Interviewer: The target is a bacterial ABM domain-containing protein, with this sequence: MYSRNVSFKLKAKSAAEFTKILEGEVIPLLRRQRGFDDAISFIAPERNEAVTISLWNKKEDAETYNQKTYPEILRALSRVIEGTPKVETFEVGNSTSHQIAASAVGC

The starting binder is a nanobody, numbered sequentially along its chain: QVQLQESGGGLVQAGGSLRLSCAASGSISSNDIMTWYRQAPGKQREWVATMLVPDVTNYASSVEGRFTLSRDNAKNTVYLQMNSLKPEDTAVYYCNLQRGTVQYWGQGTQVTVSS

Designer: Every structure and binding effect described here is a computational prediction, not a measurement.

Interviewer: Would you expect the first trial, N31D, to help this binder engage the target?

Designer: No, it should hinder engagement. In the binder's CDR1 loop, Asn31 rests against target Gln67 and hydrogen-bonds to its backbone. Aspartate only grazes target Asn66 and Gln67, and its negative charge may be unwelcome there. The starting design remains the template, the best design so far, on which the next trial builds.

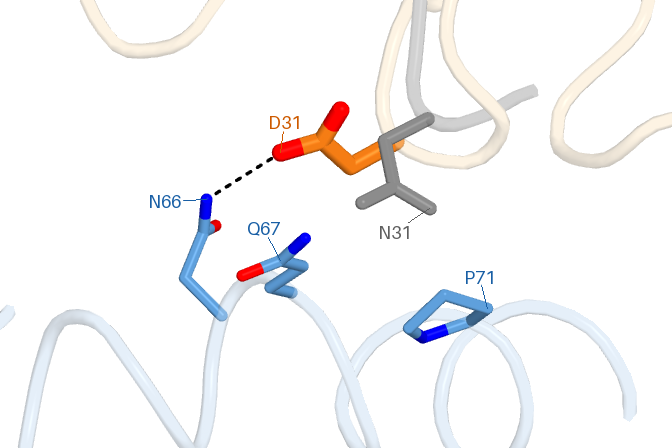
N31D near target Asn66, Gln67 and Pro71, with the old side chain gray, the new one orange and target residues blue. The close-ups each come from a single predicted structure, whose polar contacts are dashed; the text counts only contacts that most of the models share.

Interviewer: Is the variant with V53I and Q98H worth pursuing for binding?

Designer: No, it is predicted to bind far worse. Val53 in CDR2 touches target Pro71, while Gln98 in CDR3 lies against target Thr84 and hydrogen-bonds to the backbone of Pro85. The variant cannot be placed reliably on the target, so there are no new contacts to interpret. Neither substitution can be blamed alone, and both are dropped.

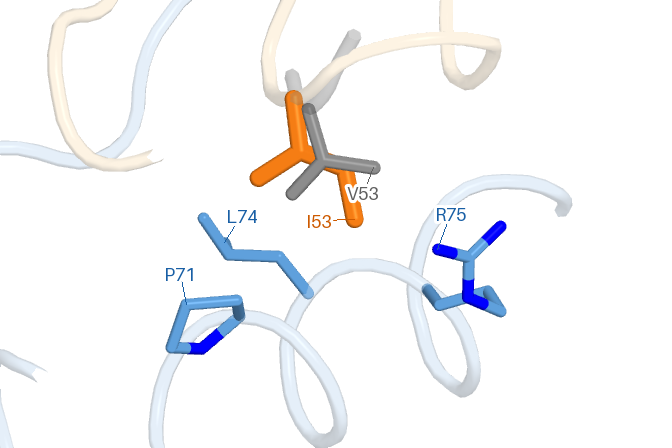
V53I beside target Pro71, Leu74 and Arg75.

Interviewer: Can you tell me how binding shifts, if at all, with G100W?

Designer: Predicted binding shifts upward. Gly100 in CDR3 has no side chain and only brushes target Val87. Tryptophan reaches Ala62, Glu63 and Asn66 on a target helix, along with Arg4 and Thr89 on its strands. Binder Val53 also gains contact with target Leu74. The broad indole ring probably helps by covering surface that glycine leaves unused. G100W joins the template.

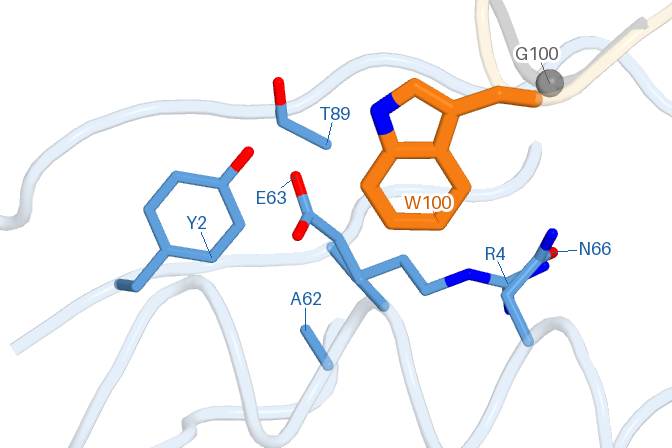
G100W among target Tyr2, Arg4, Ala62, Glu63, Asn66 and Thr89.

Interviewer: Would you expect T35I together with L52H to help engagement?

Designer: No, they should hinder it severely. In CDR1, isoleucine cannot make Thr35's hydrogen bond to target Thr84. In CDR2, Leu52 nestles against target Leu74, Ser78 and Ile81, whereas histidine meets Leu74 and Thr84. The binder shifts position: its Thr50 and Val56 gain contacts, but its Asn31 loses target Gln67 and its Ile33 loses target Leu74. Either substitution could be responsible, and neither is kept.

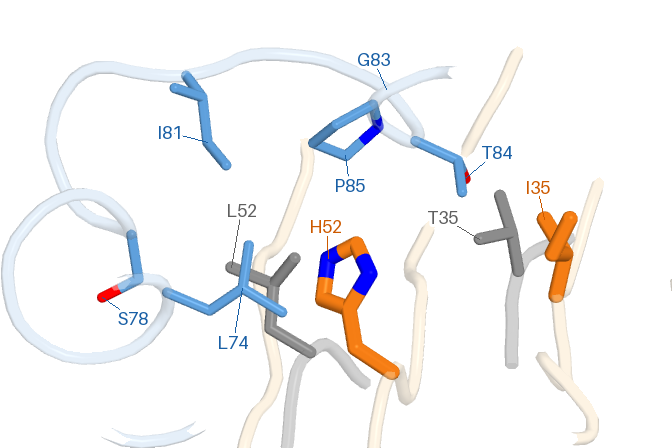
L52H and T35I with target Leu74, Ser78, Ile81 and Thr84.

Interviewer: Is V53T worth pursuing?

Designer: Yes, it is predicted to bind better. Binder Val53 touches target Pro71 and Leu74, while threonine keeps only Pro71. The salt bridge from binder Asp55 to target Arg75 also disappears, so the contacts don't explain the gain. Threonine has valine's branched shape with a hydroxyl replacing a methyl, which might suit a partly exposed spot. The template now carries V53T and G100W.

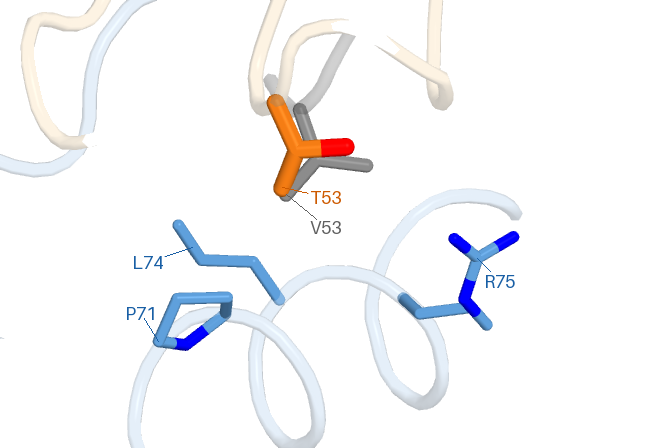
V53T near target Pro71, Leu74 and Arg75.

Interviewer: How does binding shift, if at all, with N31I?

Designer: It shows no real shift in the prediction. Isoleucine in CDR1 still leans on target Gln67 but gives up asparagine's hydrogen bond to that residue's backbone. Either the bond is worth little or nonpolar contact makes up for it. The template keeps Asn31.

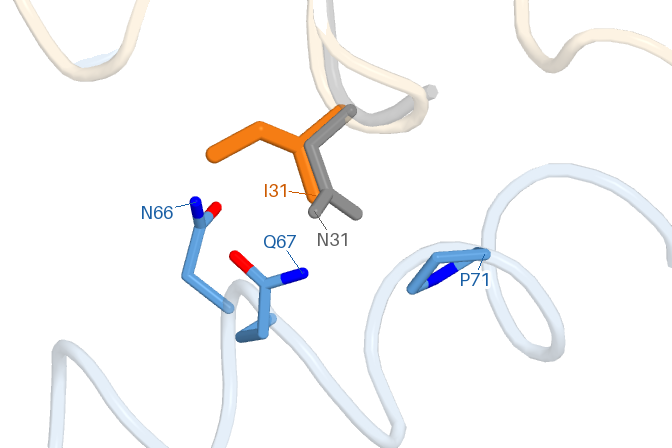
N31I beside target Asn66, Gln67 and Pro71.

Interviewer: Would you expect an aromatic ring there, N31F, to help?

Designer: No, predicted engagement seems unaffected. Phenylalanine also keeps the contact with target Gln67 without the hydrogen bond. Elsewhere, binder Asp55 regains its salt bridge to target Arg75, and binder Trp100 and Thr101 pick up target Val87 and Thr89, respectively. These additions bring no clear benefit, so the template stands.

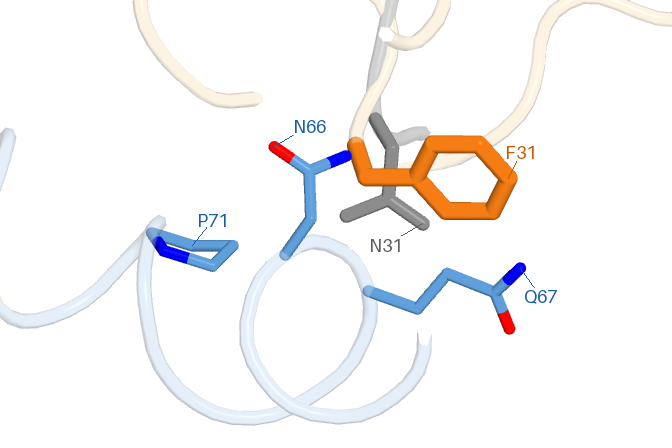
N31F with target Asn66, Gln67 and Pro71.

Interviewer: Is the smaller, polar N31T worth pursuing?

Designer: Not for binding, which is predicted to be about the same. Threonine likewise touches target Gln67 and lacks the bond to its backbone. Since such different neutral side chains are tolerated, aspartate's penalty more likely comes from its charge than from the missing bond. Asn31 stays in the template.

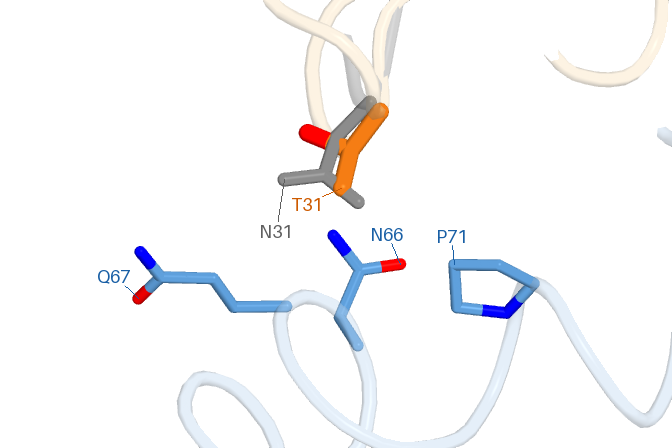
N31T near target Asn66, Gln67 and Pro71.

Interviewer: Could you tell me whether binding shifts with W100Q?

Designer: Computed binding shifts downward. Binder Trp100 spans target Arg4, Ala62, Glu63, Asn66 and Thr89, but glutamine only skims Asn66 and Val87. Although much of this patch is polar, a flexible polar side chain apparently cannot replace a large, flat ring. That agrees with the comparison against glycine, and the template retains tryptophan.

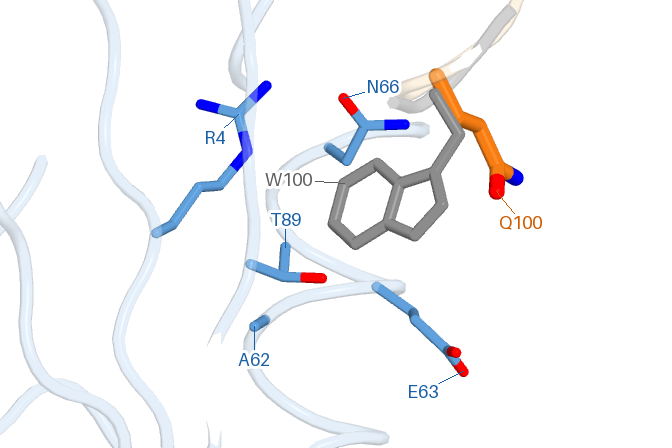
W100Q among target Arg4, Ala62, Glu63, Asn66 and Thr89.

Interviewer: Would you expect I33H to help the binder engage?

Designer: No, it should hinder engagement. Ile33 in CDR1 contacts both Leu74 on a target helix and Thr84 on a target loop. Histidine keeps only Thr84, and binder Leu52 loses target Ile81. A polar ring is probably a poorer partner for the target's leucine than a branched hydrocarbon. The substitution is dropped.

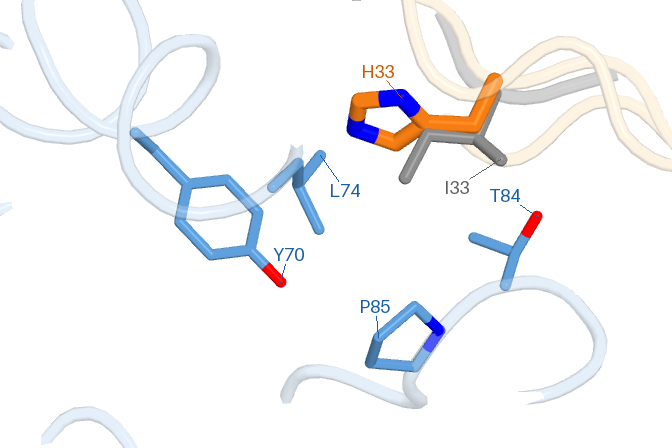
I33H with target Tyr70, Leu74, Thr84 and Pro85.

Interviewer: Is the T53K variant worth pursuing for binding?

Designer: No, it is predicted to bind much worse. Like binder Thr53, lysine touches target Pro71. It adds a salt bridge to target Glu72, and binder Asp55 regains its own with target Arg75. However, lysine's positive charge sits close to that same arginine, and binder Leu52 loses target Ile81. Repulsion and disturbed packing plausibly outweigh the salt bridges. Threonine stays.

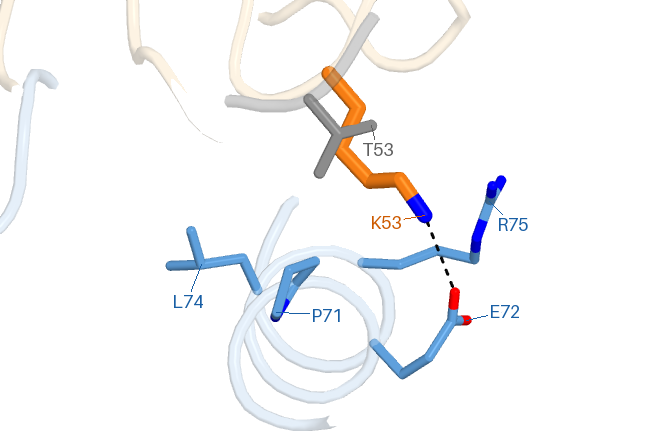
T53K beside target Pro71, Glu72, Leu74 and Arg75.

Interviewer: What happens to binding, if anything, with V56Y?

Designer: It shifts sharply downward in the prediction. Val56 in CDR2 lies against target Arg75, whose long side chain offers nonpolar surface as well as charge. Tyrosine instead contacts target Ser78 and hydrogen-bonds to it. The ring may be too bulky to sit where valine does, with the new bond a poor exchange. The template keeps Val56.

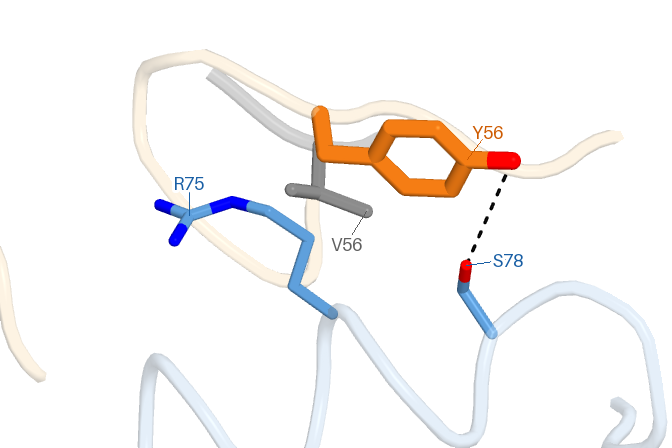
V56Y near target Arg75 and Ser78.

Interviewer: Would you expect D55T to help?

Designer: No, modelled engagement is essentially unaffected. In this template, Asp55 in CDR2 makes only glancing contact with target Arg75, and threonine has no lasting contact with the target. The aspartate's salt bridge comes and goes between variants, which suggests it contributes little here. The template is unchanged.

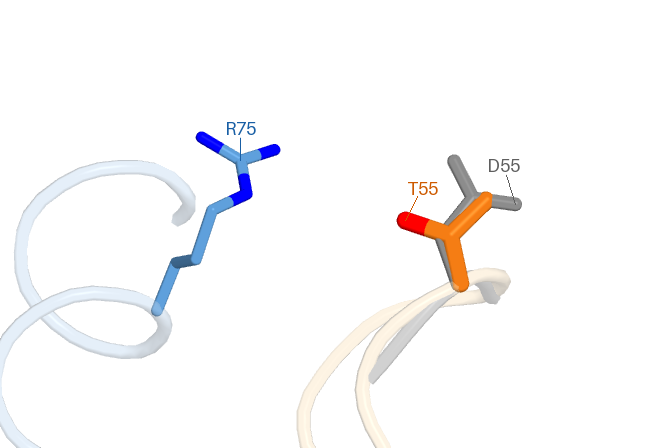
D55T with target Arg75.

Interviewer: Is T53I combined with T101K worth pursuing?

Designer: No, the pair is expected to bind worse. At binder position 53, isoleucine keeps target Pro71 and adds Arg75. In CDR3, Thr101 touches target Val87 and Glu88, while lysine touches Val87 and Thr89 and hydrogen-bonds to the latter. Binder Asp55 recovers its salt bridge, but binder Leu52 loses target Leu74. That lost hydrophobic contact may matter, though the trial cannot separate the substitutions. Neither is carried forward.

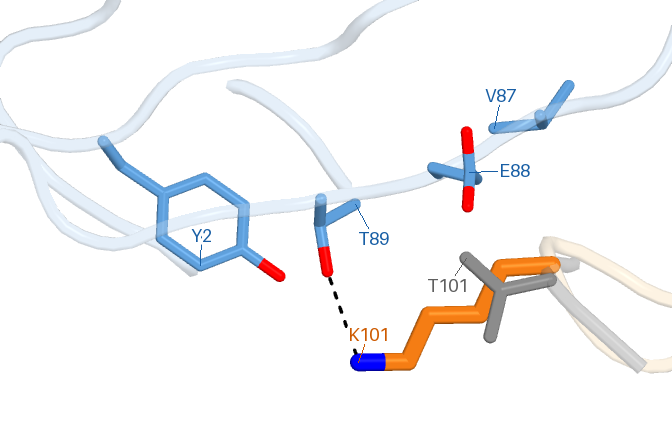
T101K near target Tyr2, Val87, Glu88 and Thr89.

Interviewer: How does binding shift, if at all, with I33L and T53S?

Designer: Predicted binding shifts downward. Leucine at binder position 33 preserves the contacts with target Leu74 and Thr84, while serine at 53 loses target Pro71 and only grazes Arg75. Binder Asp55 regains its salt bridge, but binder Thr50, Leu52 and Asn58 lose target Gly83, Ile81 and Lys11, respectively. CDR2 seems to sit less snugly, which either substitution could cause. Both are dropped.

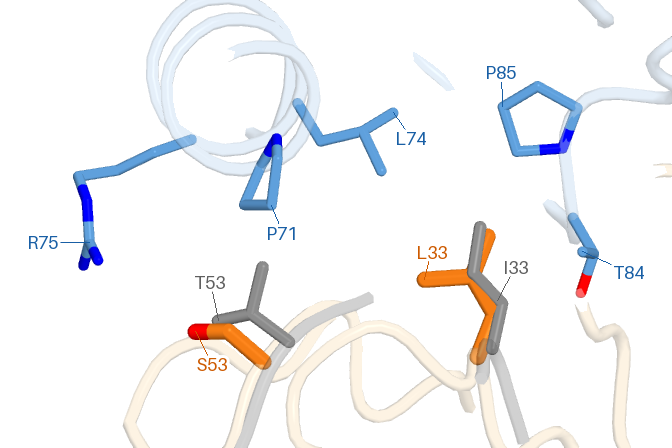
I33L and T53S with target Pro71, Leu74, Arg75, Thr84 and Pro85.

Interviewer: Would you expect I33G to help engagement?

Designer: No, it should hinder it greatly. Glycine removes the binder side chain that reaches target Leu74 and Thr84, leaving only a faint touch on Thr84. Binder Asn31 also loses its bond to the target's Gln67 backbone, and binder Trp100 loses target Ala62. A gap at the interface and a more flexible CDR1 could both contribute. The template keeps Ile33.

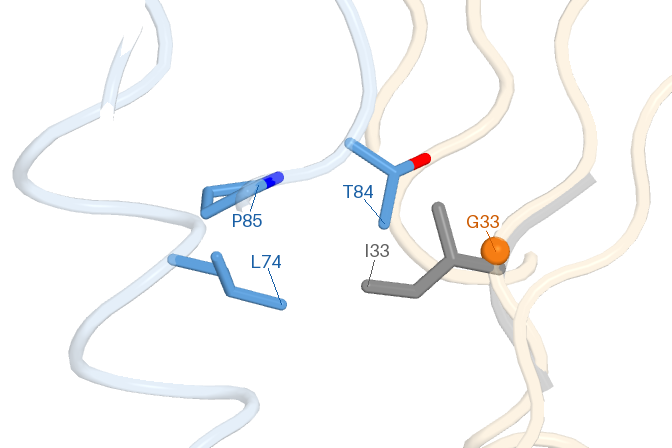
I33G beside target Leu74, Thr84 and Pro85.

Interviewer: Is the variant with T50S and N58H worth pursuing?

Designer: Yes, it is predicted to bind better. In CDR2, Thr50 touches target Gly83, whereas serine hydrogen-bonds to target Thr84. Binder Asn58 bonds to target Lys11 and the backbones of Ser78 and Ile81. Histidine instead bonds to the backbones of target Ile81 and Gly83, and lies along Ile81, Glu82 and Gly83.

Binder Asp55 regains its salt bridge, while binder Leu52 loses target Ile81 and binder Gln98 loses target Thr84. A closer fit to this target loop may explain the gain, but neither substitution can take the credit alone. Both join the template.

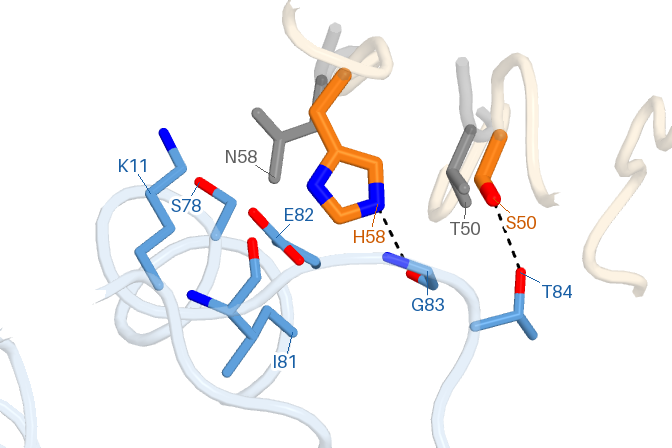
N58H and T50S with target Lys11, Ser78, Ile81, Glu82, Gly83 and Thr84.

Interviewer: Can you tell me whether binding shifts with N31Q?

Designer: It doesn't shift appreciably in the prediction. The longer amide in CDR1 still touches target Gln67 but hydrogen-bonds to target Asn66 instead of the Gln67 backbone. Binder Trp100 also gains target Val87. This looks like an even trade at a tolerant position, and the template retains Asn31.

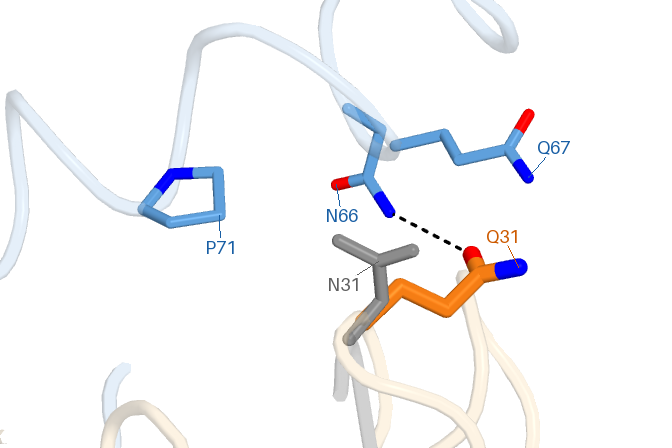
N31Q near target Asn66, Gln67 and Pro71.

Interviewer: Would you expect S50G with D55S to help?

Designer: No, they should hinder engagement severely. Glycine at binder position 50 loses serine's hydrogen bond to target Thr84 and makes no stable contact. Serine at binder position 55 replaces the salt bridge to target Arg75 with a hydrogen bond. Binder Ile33 and Gln98 regain target Leu74 and Thr84, respectively, while binder Trp100 loses target Ala62. The tolerance of D55T casts suspicion on S50G, but that earlier template lacks the salt bridge, so the cause remains open. Neither is kept.

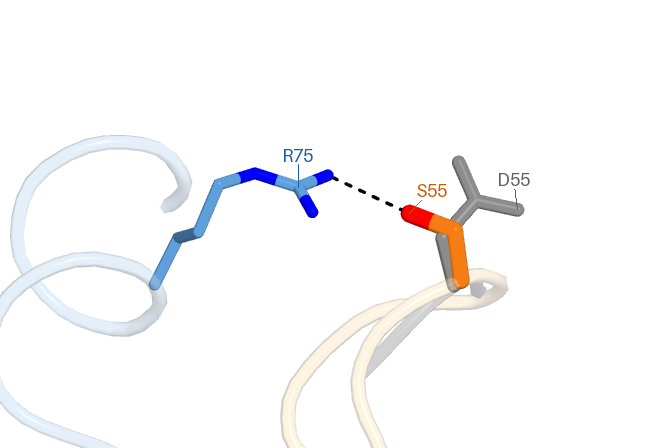
D55S beside target Arg75.

Interviewer: Which design is best overall?

Designer: The one carrying T50S, V53T, N58H and G100W. It is predicted to bind far better than the start, with a confidently modelled interface. Its sequence is: QVQLQESGGGLVQAGGSLRLSCAASGSISSNDIMTWYRQAPGKQREWVASMLTPDVTHYASSVEGRFTLSRDNAKNTVYLQMNSLKPEDTAVYYCNLQRWTVQYWGQGTQVTVSS

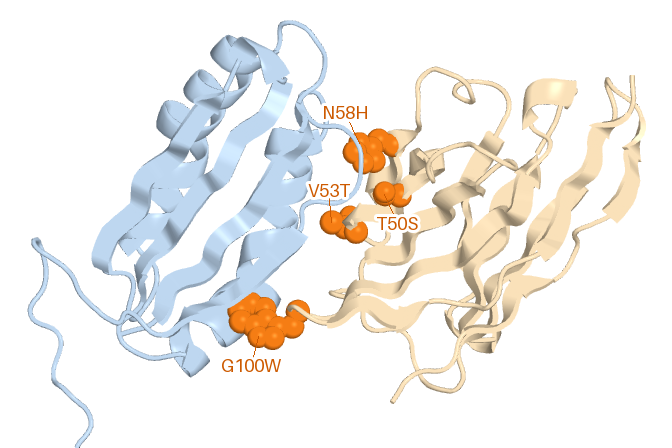
The final complex, with the target pale blue, the binder pale orange and side chains that differ from the start as orange spheres.

Interviewer: What does this target want from a binder?

Designer: The predictions favor a large aromatic side chain at binder position 100, where tryptophan spans the target's helix and strands. Along the target's helical surface from Pro71 to Ser78, they favor modest, branched binder side chains: Leu52, Thr53 and Val56. Binder Ile33, next to target Thr84, fares better than histidine or glycine.

Along the target loop from Ile81 to Pro85, they favor hydrogen-bonding partners. Binder Ser50 and His58 are supported as a pair. Binder Thr35 and Gln98 also bond to this loop, and framework Trp47 rests against it, though no trial isolates their contributions.

Binder position 31 accepts varied neutral residues without predicted gain, and position 55 tolerates threonine. On the binder, the predictions argue against negative charge at 31, lysine at 53, a bulky ring at 56, and stripping the side chain from 33 or 100. They also caution against trading a snug fit for an extra hydrogen bond or salt bridge.